# Swapping side chains on a nanobody against L-threonylcarbamoyladenylate synthase

The starting design is a nanobody that sits against L-threonylcarbamoyladenylate synthase from an Acidimicrobiia bacterium, making contact mostly through CDR3. Every structure and binding effect here is computed, not measured.

Target sequence: MIKQALVALTKDLVVGVPTDTVYGLAVNAYSESALDRLFEVKGRPADRPIAVLVSGIEQAQKVVEFNPKARELAERYWPGPLTLVLRKSSGVPEHIGNPANRTVGVRMPKHQVALQILADGGPLLVSSANRSGQAPAVDSIAAQEMFGEEVAFYLPGAAGAGESSTVVDLSGTEPVILRAGPVKI

Starting nanobody: QVQLVESGGGSVQAGGSLRLSCAASGQTSNIVRMGWFRQAPGKEREGVAALYVKSGSTYYADSVKGRFTVSLDNAKNTVYLQMNSLKPEDTALYYCAATDDRDYIYPLYDGMDYWGQGTQVTVSA

The predicted pose of the binder on its target:
Amino acid sequence: MIKQALVALTKDLVVGVPTDTVYGLAVNAYSESALDRLFEVKGRPADRPIAVLVSGIEQAQKVVEFNPKARELAERYWPGPLTLVLRKSSGVPEHIGNPANRTVGVRMPKHQVALQILADGGPLLVSSANRSGQAPAVDSIAAQEMFGEEVAFYLPGAAGAGESSTVVDLSGTEPVILRAGPVKI
Amino acid sequence: QVQLVESGGGSVQAGGSLRLSCAASGQTSNIVRMGWFRQAPGKEREGVAALYVKSGSTYYADSVKGRFTVSLDNAKNTVYLQMNSLKPEDTALYYCAATDDRDYIYPLYDGMDYWGQGTQVTVSA
């Protein structure tokens, strides 16, 4: 199951991945063509960047520059429903994150299947599994019914019952809460 | 689809107040964020206030903090913008907007899915 998803990701294809919050549609973070395909599948405008999921702090540091506050929050709350918006590390491609200010949201999901695919395959760009105007799919069966063959492979599983993550922007001089969620800061 | 209809615009002297309303209809159950945007002549549209439907959390542009309040009446599917201590620079066409995009995390971003027609607010000195 994991190996089939990894093969699809290396071919720049979209895969379904269960997470602690939603059932997600994921692509290799470093593949611009895969991200374009993901946005086409979802009908999502290309100027709406999405978060990167990571297997932990070590993997996150390859994508973003950590500061002491970010490390404190990640050590305390990851894995879990906390997204940290940070400045991109040097050399990270423009298609990852928000090009206007060179930031991206990163999160370590609290889901064993998601963590294994991330550990084995690297960071993923992940969007909720829904078309515009529809509720997100709750599991692989619902996602497959919604997207069919537009998604190359659906990892079996269900999303966790979790709410959308708390989002905090730590890229500036002061923390800014961009979205309230289960983690209280 | 979601339809948004604004009302409550008008002319007022500086220091005055107005309350804008935005009635939402259609497939509203998946809306995650609603907000108010404005566009003055010759300027880009900017976010004014936003509200996350489920949590009730609110966000404001720095230029309106302490003067404007966004709120939601779930029973009527109506979002309000209470505008107090109005200034001439608040003169603009005000738009109600909504999105079902849970992935985008910036509350005042104007890439919303659904937009109203706009209602004019004019503040005279």
């Amino acid at each position: 199951m994991i190996k089939q998803a990894l093969v699809a990701l290396t071919k720049d294809l979209v895969v379904g991945v269960p997470t602690d919050t939603v059932y997600g549609l994921a692509v290799n973070a470093y593949s611009e063509s895969a991200l374009d395909r993901l946005f086409e599948v979802k009908g999502r405008p290309a100027d709406r960047p999405i978060a990167v999921l990571v297997s932990g702090i070590e993997q996150a540091q390859k994508v973003v520059e950590f500061n002491p506050k970010a490390r404190e929050l990640a050590e305390r709350y990851w894995p879990g429903p906390l997204t940290l918006v940070l400045r991109k590390s040097s050399g990270v491609p423009e298609h990852i994150g928000n090009p206007a200010n060179r930031t991206v949201g990163v999160r370590m999901p609290k889901h064993q299947v998601a963590l294994q695919i991330l550990a084995d395959g690297g960071p993923l760009l992940v969007s909720s599994a829904n078309r515009s105007g529809q509720a997100p799919a709750v599991d692989s069966i619902a996602a497959q019914e919604m997207f069919g063959e537009e998604v190359a492979f659906y990892l079996p599983g269900a999303a966790g019952a979790g709410e959308s993550s708390t989002v905090v922007d730590l890229s500036g001089t002061e923390p800014v809460i961009l979205r309230a969620g289960p983690v209280k800061i | 689809q979601v339809q948004l209809v604004e009302s409550g615009g008008g002319s007022v002297q500086a220091g005055g107040s107005l309350r804008l309303s935005c009635a939402a209809s259609g497939q509203t159950s998946n809306i995650v964020r609603m907000g108010w945007f404005r566009q003055a002549p010759g300027k880009e549209r900017e976010g004014v206030a936003a509200l996350y439907v489920k949590s009730g959390s609110t966000y404001y542009a720095d230029s309106v903090k302490g003067r404007f309040t966004v709120s939601l009446d779930n029973a009527k599917n109506t979002v309000y913008l209470q505008m107090n201590s109005l200034k001439p620079e608040d003169t603009a066409l005000y738009y109600c907007a909504a999105t079902d995009d849970r992935d985008y995390i910036y509350p005042l971003y104007d890439g919303m899915d659904y937009w109203g027609q706009g209602t004019q607010v004019t503040v005279s000195a």

Numbering runs sequentially along each chain, with no antibody scheme. The nanobody's D101, D103 and D113 form salt bridges with a basic patch made of the target's K42, R44 and R48. Its I105, Y106 and P107 gather around target L178, on a strand that CDR2 also reaches through Y52 and Y59. CDR1 touches the loop carrying target G133 and A135.

Each round alters the current lead, initially this design. Swaps always name nanobody residues.

## Round 1: S55T

With S55T in CDR2, predicted binding is sharply reduced. The serine has no lasting contact with the target, and the variant cannot be placed reliably, so the contacts don't explain why an extra methyl group costs so much.

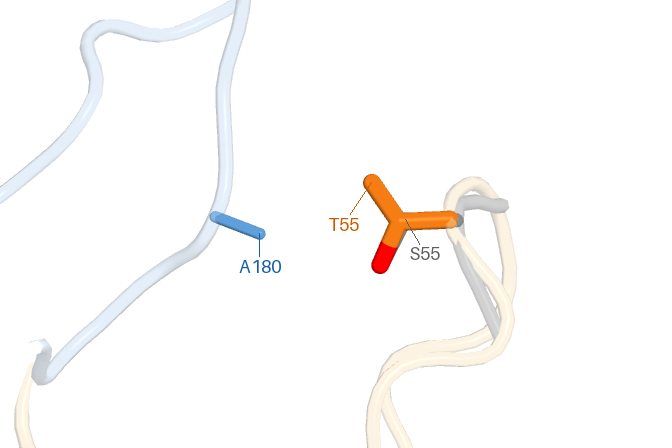
S55T laid onto the earlier design's pose near A180, with the old side chain gray, the new one orange and target residues blue. Dashes in these pictures mark polar contacts in a single prediction; the text goes by what most predictions agree on, which may be fewer bonds.

## Round 2: S57R, Y104S and D113R

Together, these swaps make a much poorer predicted binder, with no dependable pose. S57 only grazes target A180, but Y104 rests on target R48 and P49, and D113 pairs with R48. Losing the ring and reversing the charge could both hurt, though their effects can't be separated.

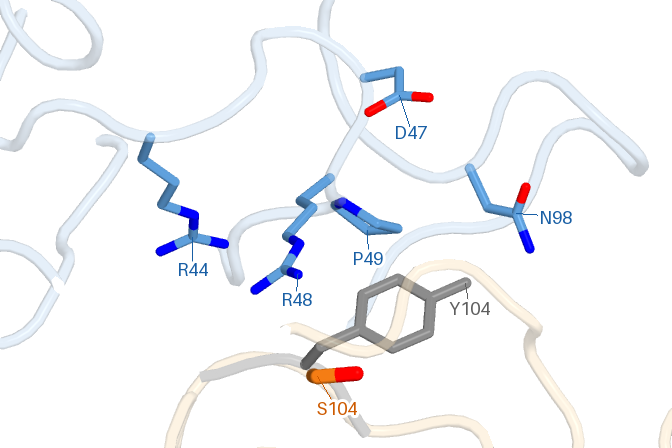
Y104S beside target D47, R48 and P49.

## Round 3: I105S

Predicted binding is greatly reduced by I105S. Isoleucine nestles against target V167 and L178, while the serine variant finds no convincing placement. A small polar side chain probably serves this greasy patch badly.

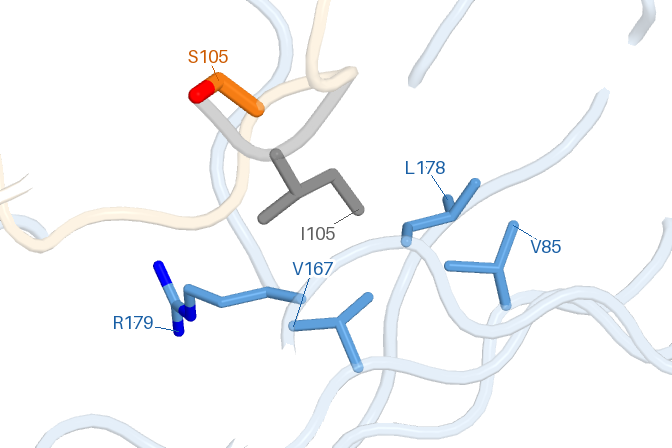
I105S with target V85, V167 and L178.

## Round 4: Y106L

The Y106L variant is a poorer predicted binder. Tyrosine hydrogen-bonds to target T103 and leans on L178, whereas leucine merely brushes target N98. Nanobody Y59 picks up target I177, but Y104 loses P49. Hydrophobic character alone seems unable to replace the tyrosine's reach and hydroxyl.

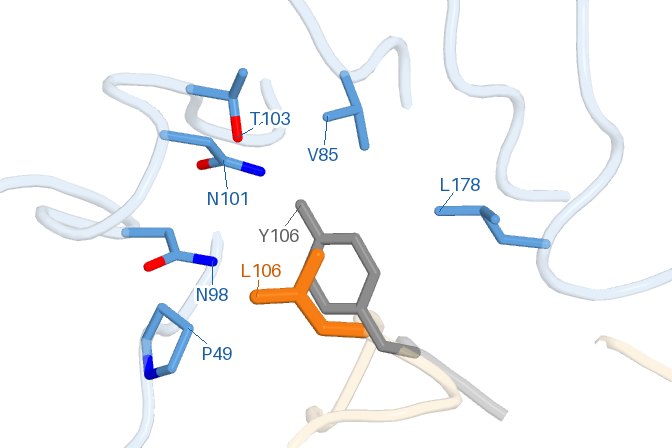
Y106L among target N98, T103 and L178.

## Round 5: D103E

D103E leaves predicted binding heavily reduced. The aspartate makes salt bridges with target K42 and R44 and hydrogen bonds with S127 and S128. Glutamate keeps the charge yet gives no trustworthy pose, suggesting that this network has no room for an extra methylene.

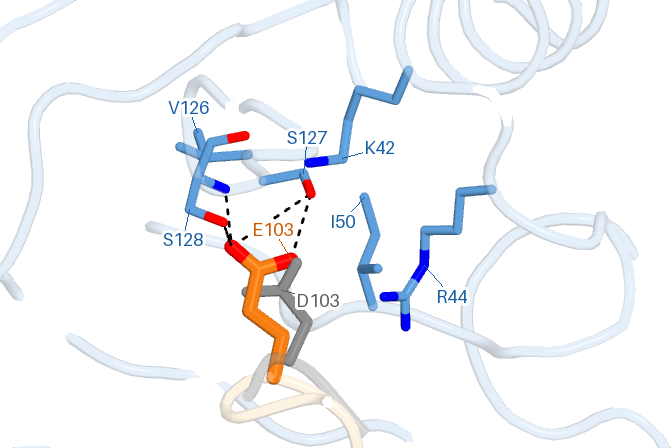
D103E with target K42, R44, S127 and S128.

## Round 6: Y106S

Swapping Y106 for serine produces a far poorer predicted binder, whose position on the target is uncertain. Serine has a hydroxyl, but is presumably too short to reach target T103 or cover L178 as tyrosine does.

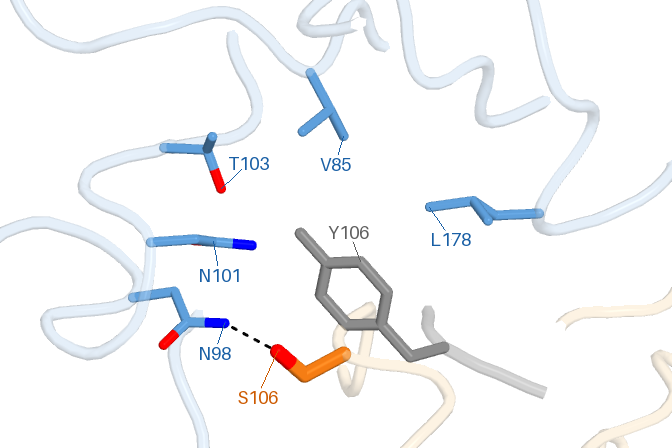
Y106S near target T103 and L178.

## Round 7: Y106P

Predicted binding is reduced with Y106P. Proline settles against target P49 and N98, giving up T103 and L178. Its neighbors adjust: nanobody Y104 trades target R48 for V85, and D103 loses a hydrogen bond to target S128. Proline and leucine both fare better than serine, hinting that nonpolar bulk partly substitutes for tyrosine.

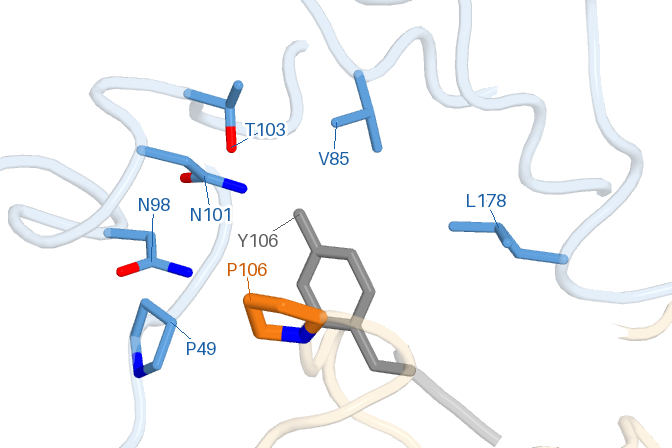
Y106P with target P49, N98, T103 and L178.

## Round 8: R102G, Y104R and Y109F

This trio is a much poorer predicted binder and yields no reliable pose. Glycine removes the side chain lying against target S128 and P136, arginine puts positive charge beside target R48, and phenylalanine lacks the hydroxyl of Y109, which hydrogen-bonds to target D47. Any of these could contribute.

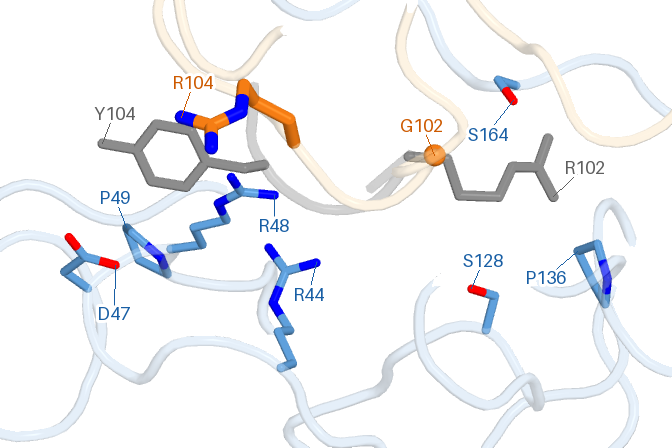
Y104R and R102G with target R48, P49, S128 and P136.

## Round 9: N30Y

With N30Y in CDR1, predicted binding is essentially unchanged. Tyrosine keeps the contact with target A135 but drops asparagine's hydrogen bond to the G133 backbone. That bond may be dispensable, or the ring may compensate. The lead keeps N30.

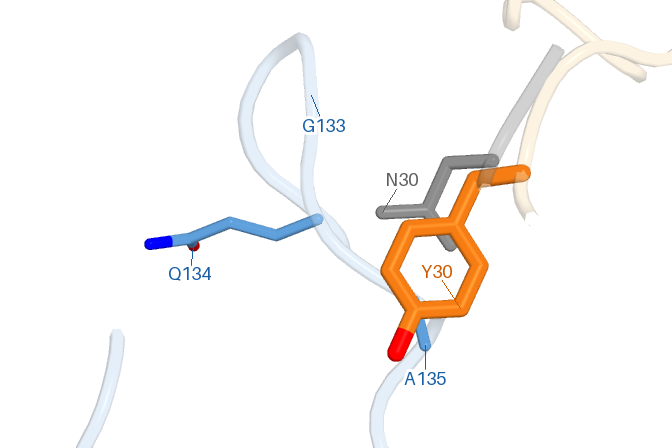
N30Y beside target G133, Q134 and A135.

## Round 10: D100N

D100N makes for a far poorer predicted binder. Aspartate hydrogen-bonds to the backbone of target G133, and the asparagine variant has no settled pose. Since the side chains are similar in shape, the charge probably matters, perhaps by strengthening that bond or complementing the basic patch.

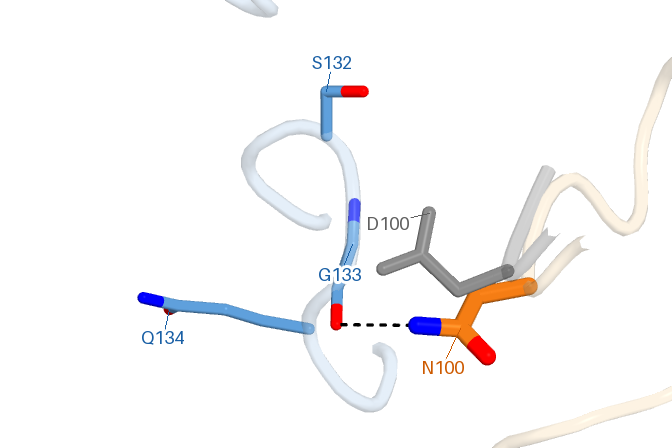
D100N next to target S132, G133 and Q134.

## Round 11: S57N, Y59K and D103T

Predicted binding is steeply reduced when these swaps are combined, and the pose becomes uncertain. S57 contributes little contact, but Y59 lies on target L178 and bonds to the A180 backbone. Threonine also cannot make D103's salt bridges. Blame can't be assigned to one swap.

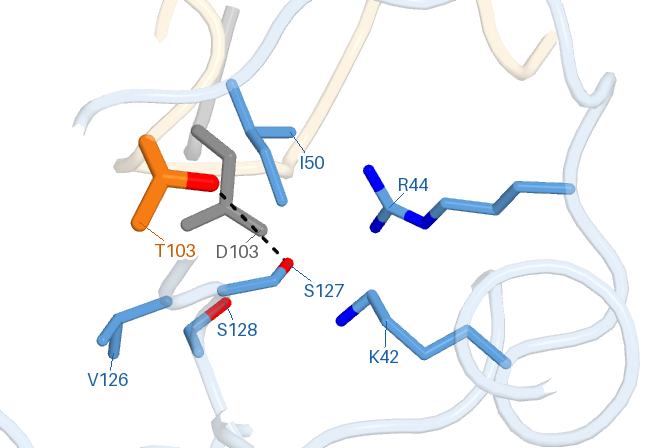
D103T among target K42, R44, S127 and S128.

## Round 12: D113S

On its own, D113S gives a poorer predicted binder. The variant can't be positioned with certainty, but a neutral serine cannot maintain the salt bridge with target R48, which likely accounts for the drop.

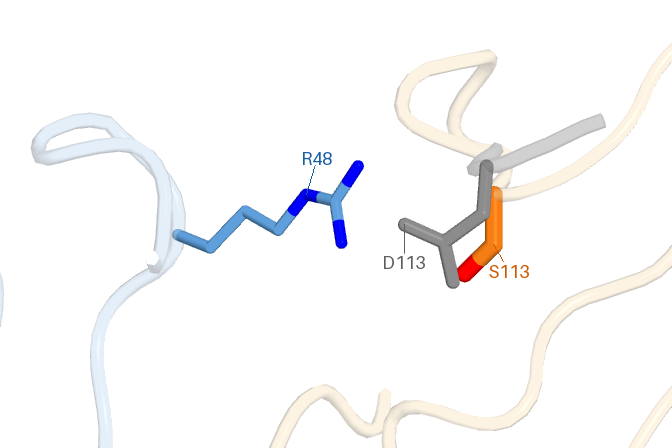
D113S beside target R48.

## Round 13: I105F

Predicted binding is improved by I105F. Phenylalanine keeps isoleucine's contacts with target V167 and L178 and extends to V85. Fuller coverage of this nonpolar patch apparently outweighs losses nearby: nanobody R102 leaves target S128, and Y106 loses its bond to target T103. That bond is therefore unlikely to be Y106's whole value. This variant becomes the current lead.

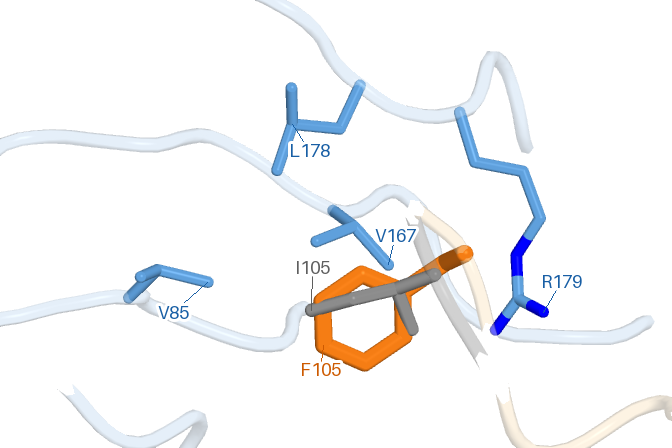
I105F with target V85, V167 and L178.

## Round 14: D103Q

D103Q is a much poorer predicted binder than the current lead. Glutamine still touches target S127 and S128, but without aspartate's hydrogen bonds or its salt bridge to R44. Nanobody D100 pairs with R44 instead, and F105 shifts from target L178 to A51. A longer, neutral side chain seems to unsettle the loop.

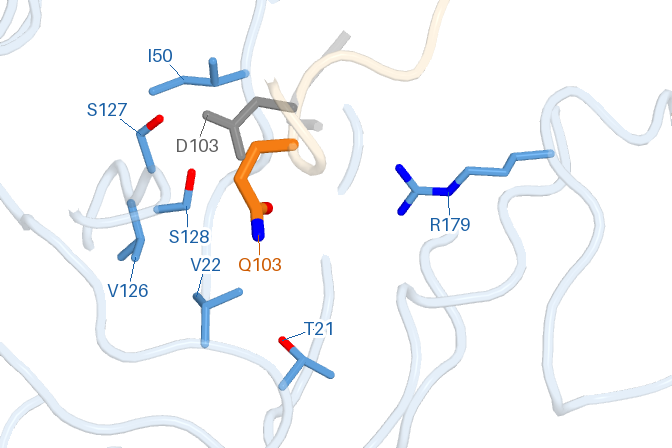
D103Q with target I50, S127 and S128.

## Round 15: M112Y

M112Y yields a better predicted binder and is carried forward. Methionine only skims target R48, whereas the tyrosine hydrogen-bonds to it through its backbone. Nanobody F105 also gains target T83. Because the new bond doesn't involve the ring, tyrosine may help by adjusting how CDR3 sits.

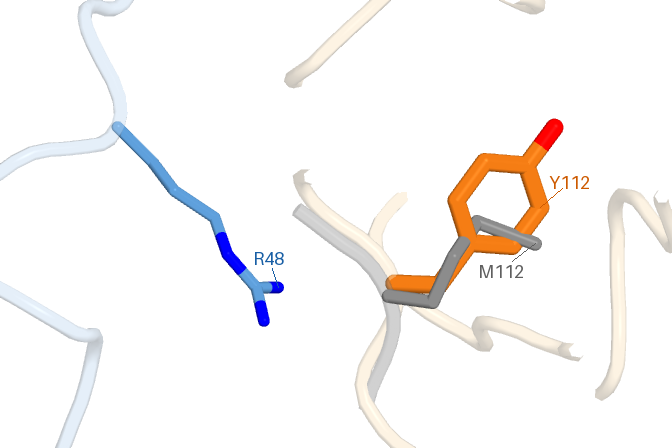
M112Y beside target R48.

## Round 16: S29F

S29F leaves predicted binding about the same. Neither serine nor phenylalanine makes sustained contact with the target, so the added ring appears to have nothing to engage. The lead retains S29.

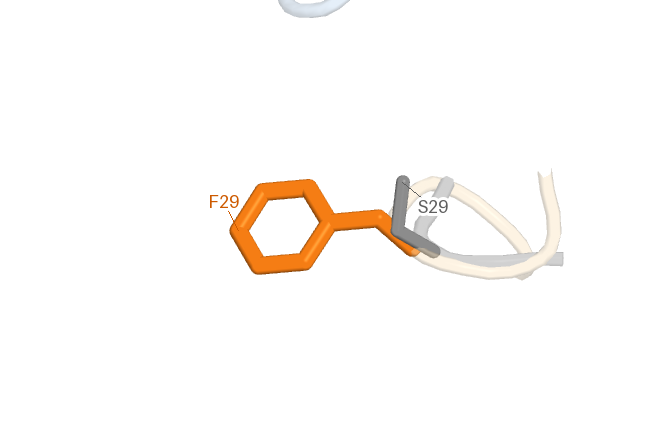
S29F, with no target residue close enough to be drawn.

## Round 17: S55T, R102D and F105P

With these swaps together, predicted binding is improved, and all three enter the lead. D102 gives up arginine's contact with target P136, keeps the backbone bond to R179, and adds a salt bridge to R179 and a hydrogen bond to S164. An acid plausibly suits that arginine better than another positive charge.

P105 covers less than phenylalanine, keeping target V167 and adding R179 while releasing T83, V85 and L178. Its rigidity may help shape the loop. T55 just brushes target A180, and is accommodated here despite its large cost in round 1. No swap can claim the gain individually.

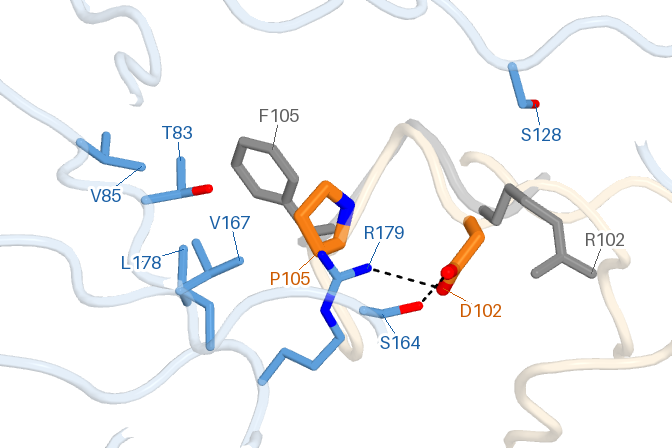
F105P and R102D with target S164, V167, L178 and R179.

## Round 18: D103N

The D103N variant is a far poorer predicted binder. Asparagine preserves the hydrogen bonds to target S127 and S128 but loses the R44 salt bridge, which nanobody D100 takes up. Nanobody Y59, P105 and Y106 also shed contacts around target L178, R179 and A180. Alongside the glutamate result, this suggests that the site needs both aspartate's charge and its length.

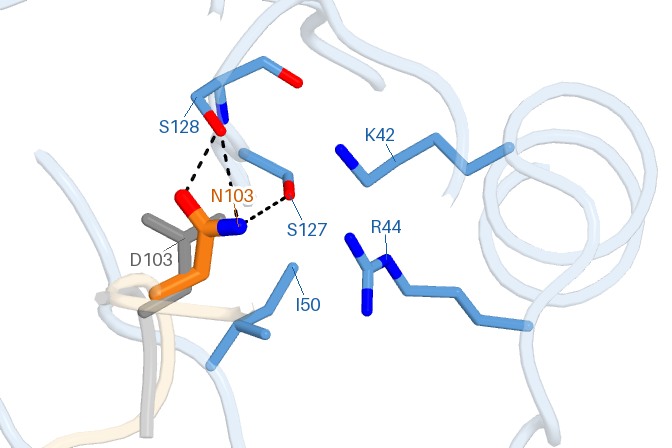
D103N with target R44, S127 and S128.

## The final design

The best design overall comes from round 17 and differs from the start by S55T, R102D, I105P and M112Y. It is a much better predicted binder than the starting nanobody, with a confidently modelled interface.

Final nanobody: QVQLVESGGGSVQAGGSLRLSCAASGQTSNIVRMGWFRQAPGKEREGVAALYVKTGSTYYADSVKGRFTVSLDNAKNTVYLQMNSLKPEDTALYYCAATDDDDYPYPLYDGYDYWGQGTQVTVSA

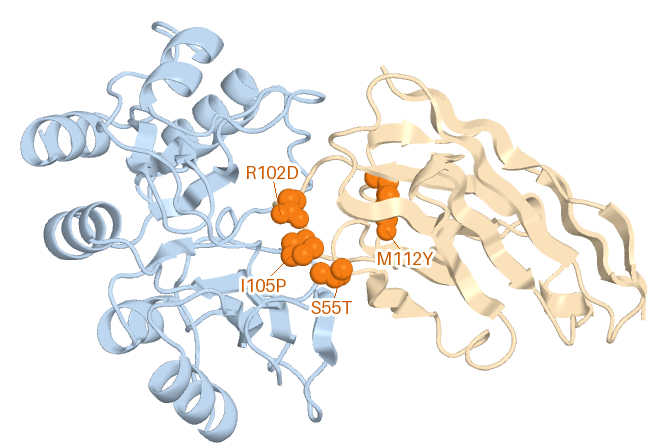
The final complex, with the target pale blue, the nanobody pale orange and side chains that differ from the start as orange spheres.

## What this target wants

The predictions favor an acidic CDR3 facing the target's arginines. On the nanobody, D103 is the most thoroughly tested anchor, joining target R44, S127 and S128. D101 pairs with R44 and R48, D113 with R48, and D100 bonds to the G133 backbone. D102 complements target R179, though it is tested only in combination.

Around target V167 and L178, the models prefer nonpolar side chains: phenylalanine at nanobody position 105, or proline together with D102 and T55, followed by Y106 and P107. Tyrosine is also favored at 112. Y52, Y59 and Y104 keep contacts in the final design, but their individual worth is untested.

The predictions argue against neutralizing nanobody D100, D103 or D113, lengthening D103, putting serine at 105, shrinking Y106, or introducing T55 alone into the starting design. Aromatic swaps at CDR1 positions 29 and 30 bring no predicted benefit.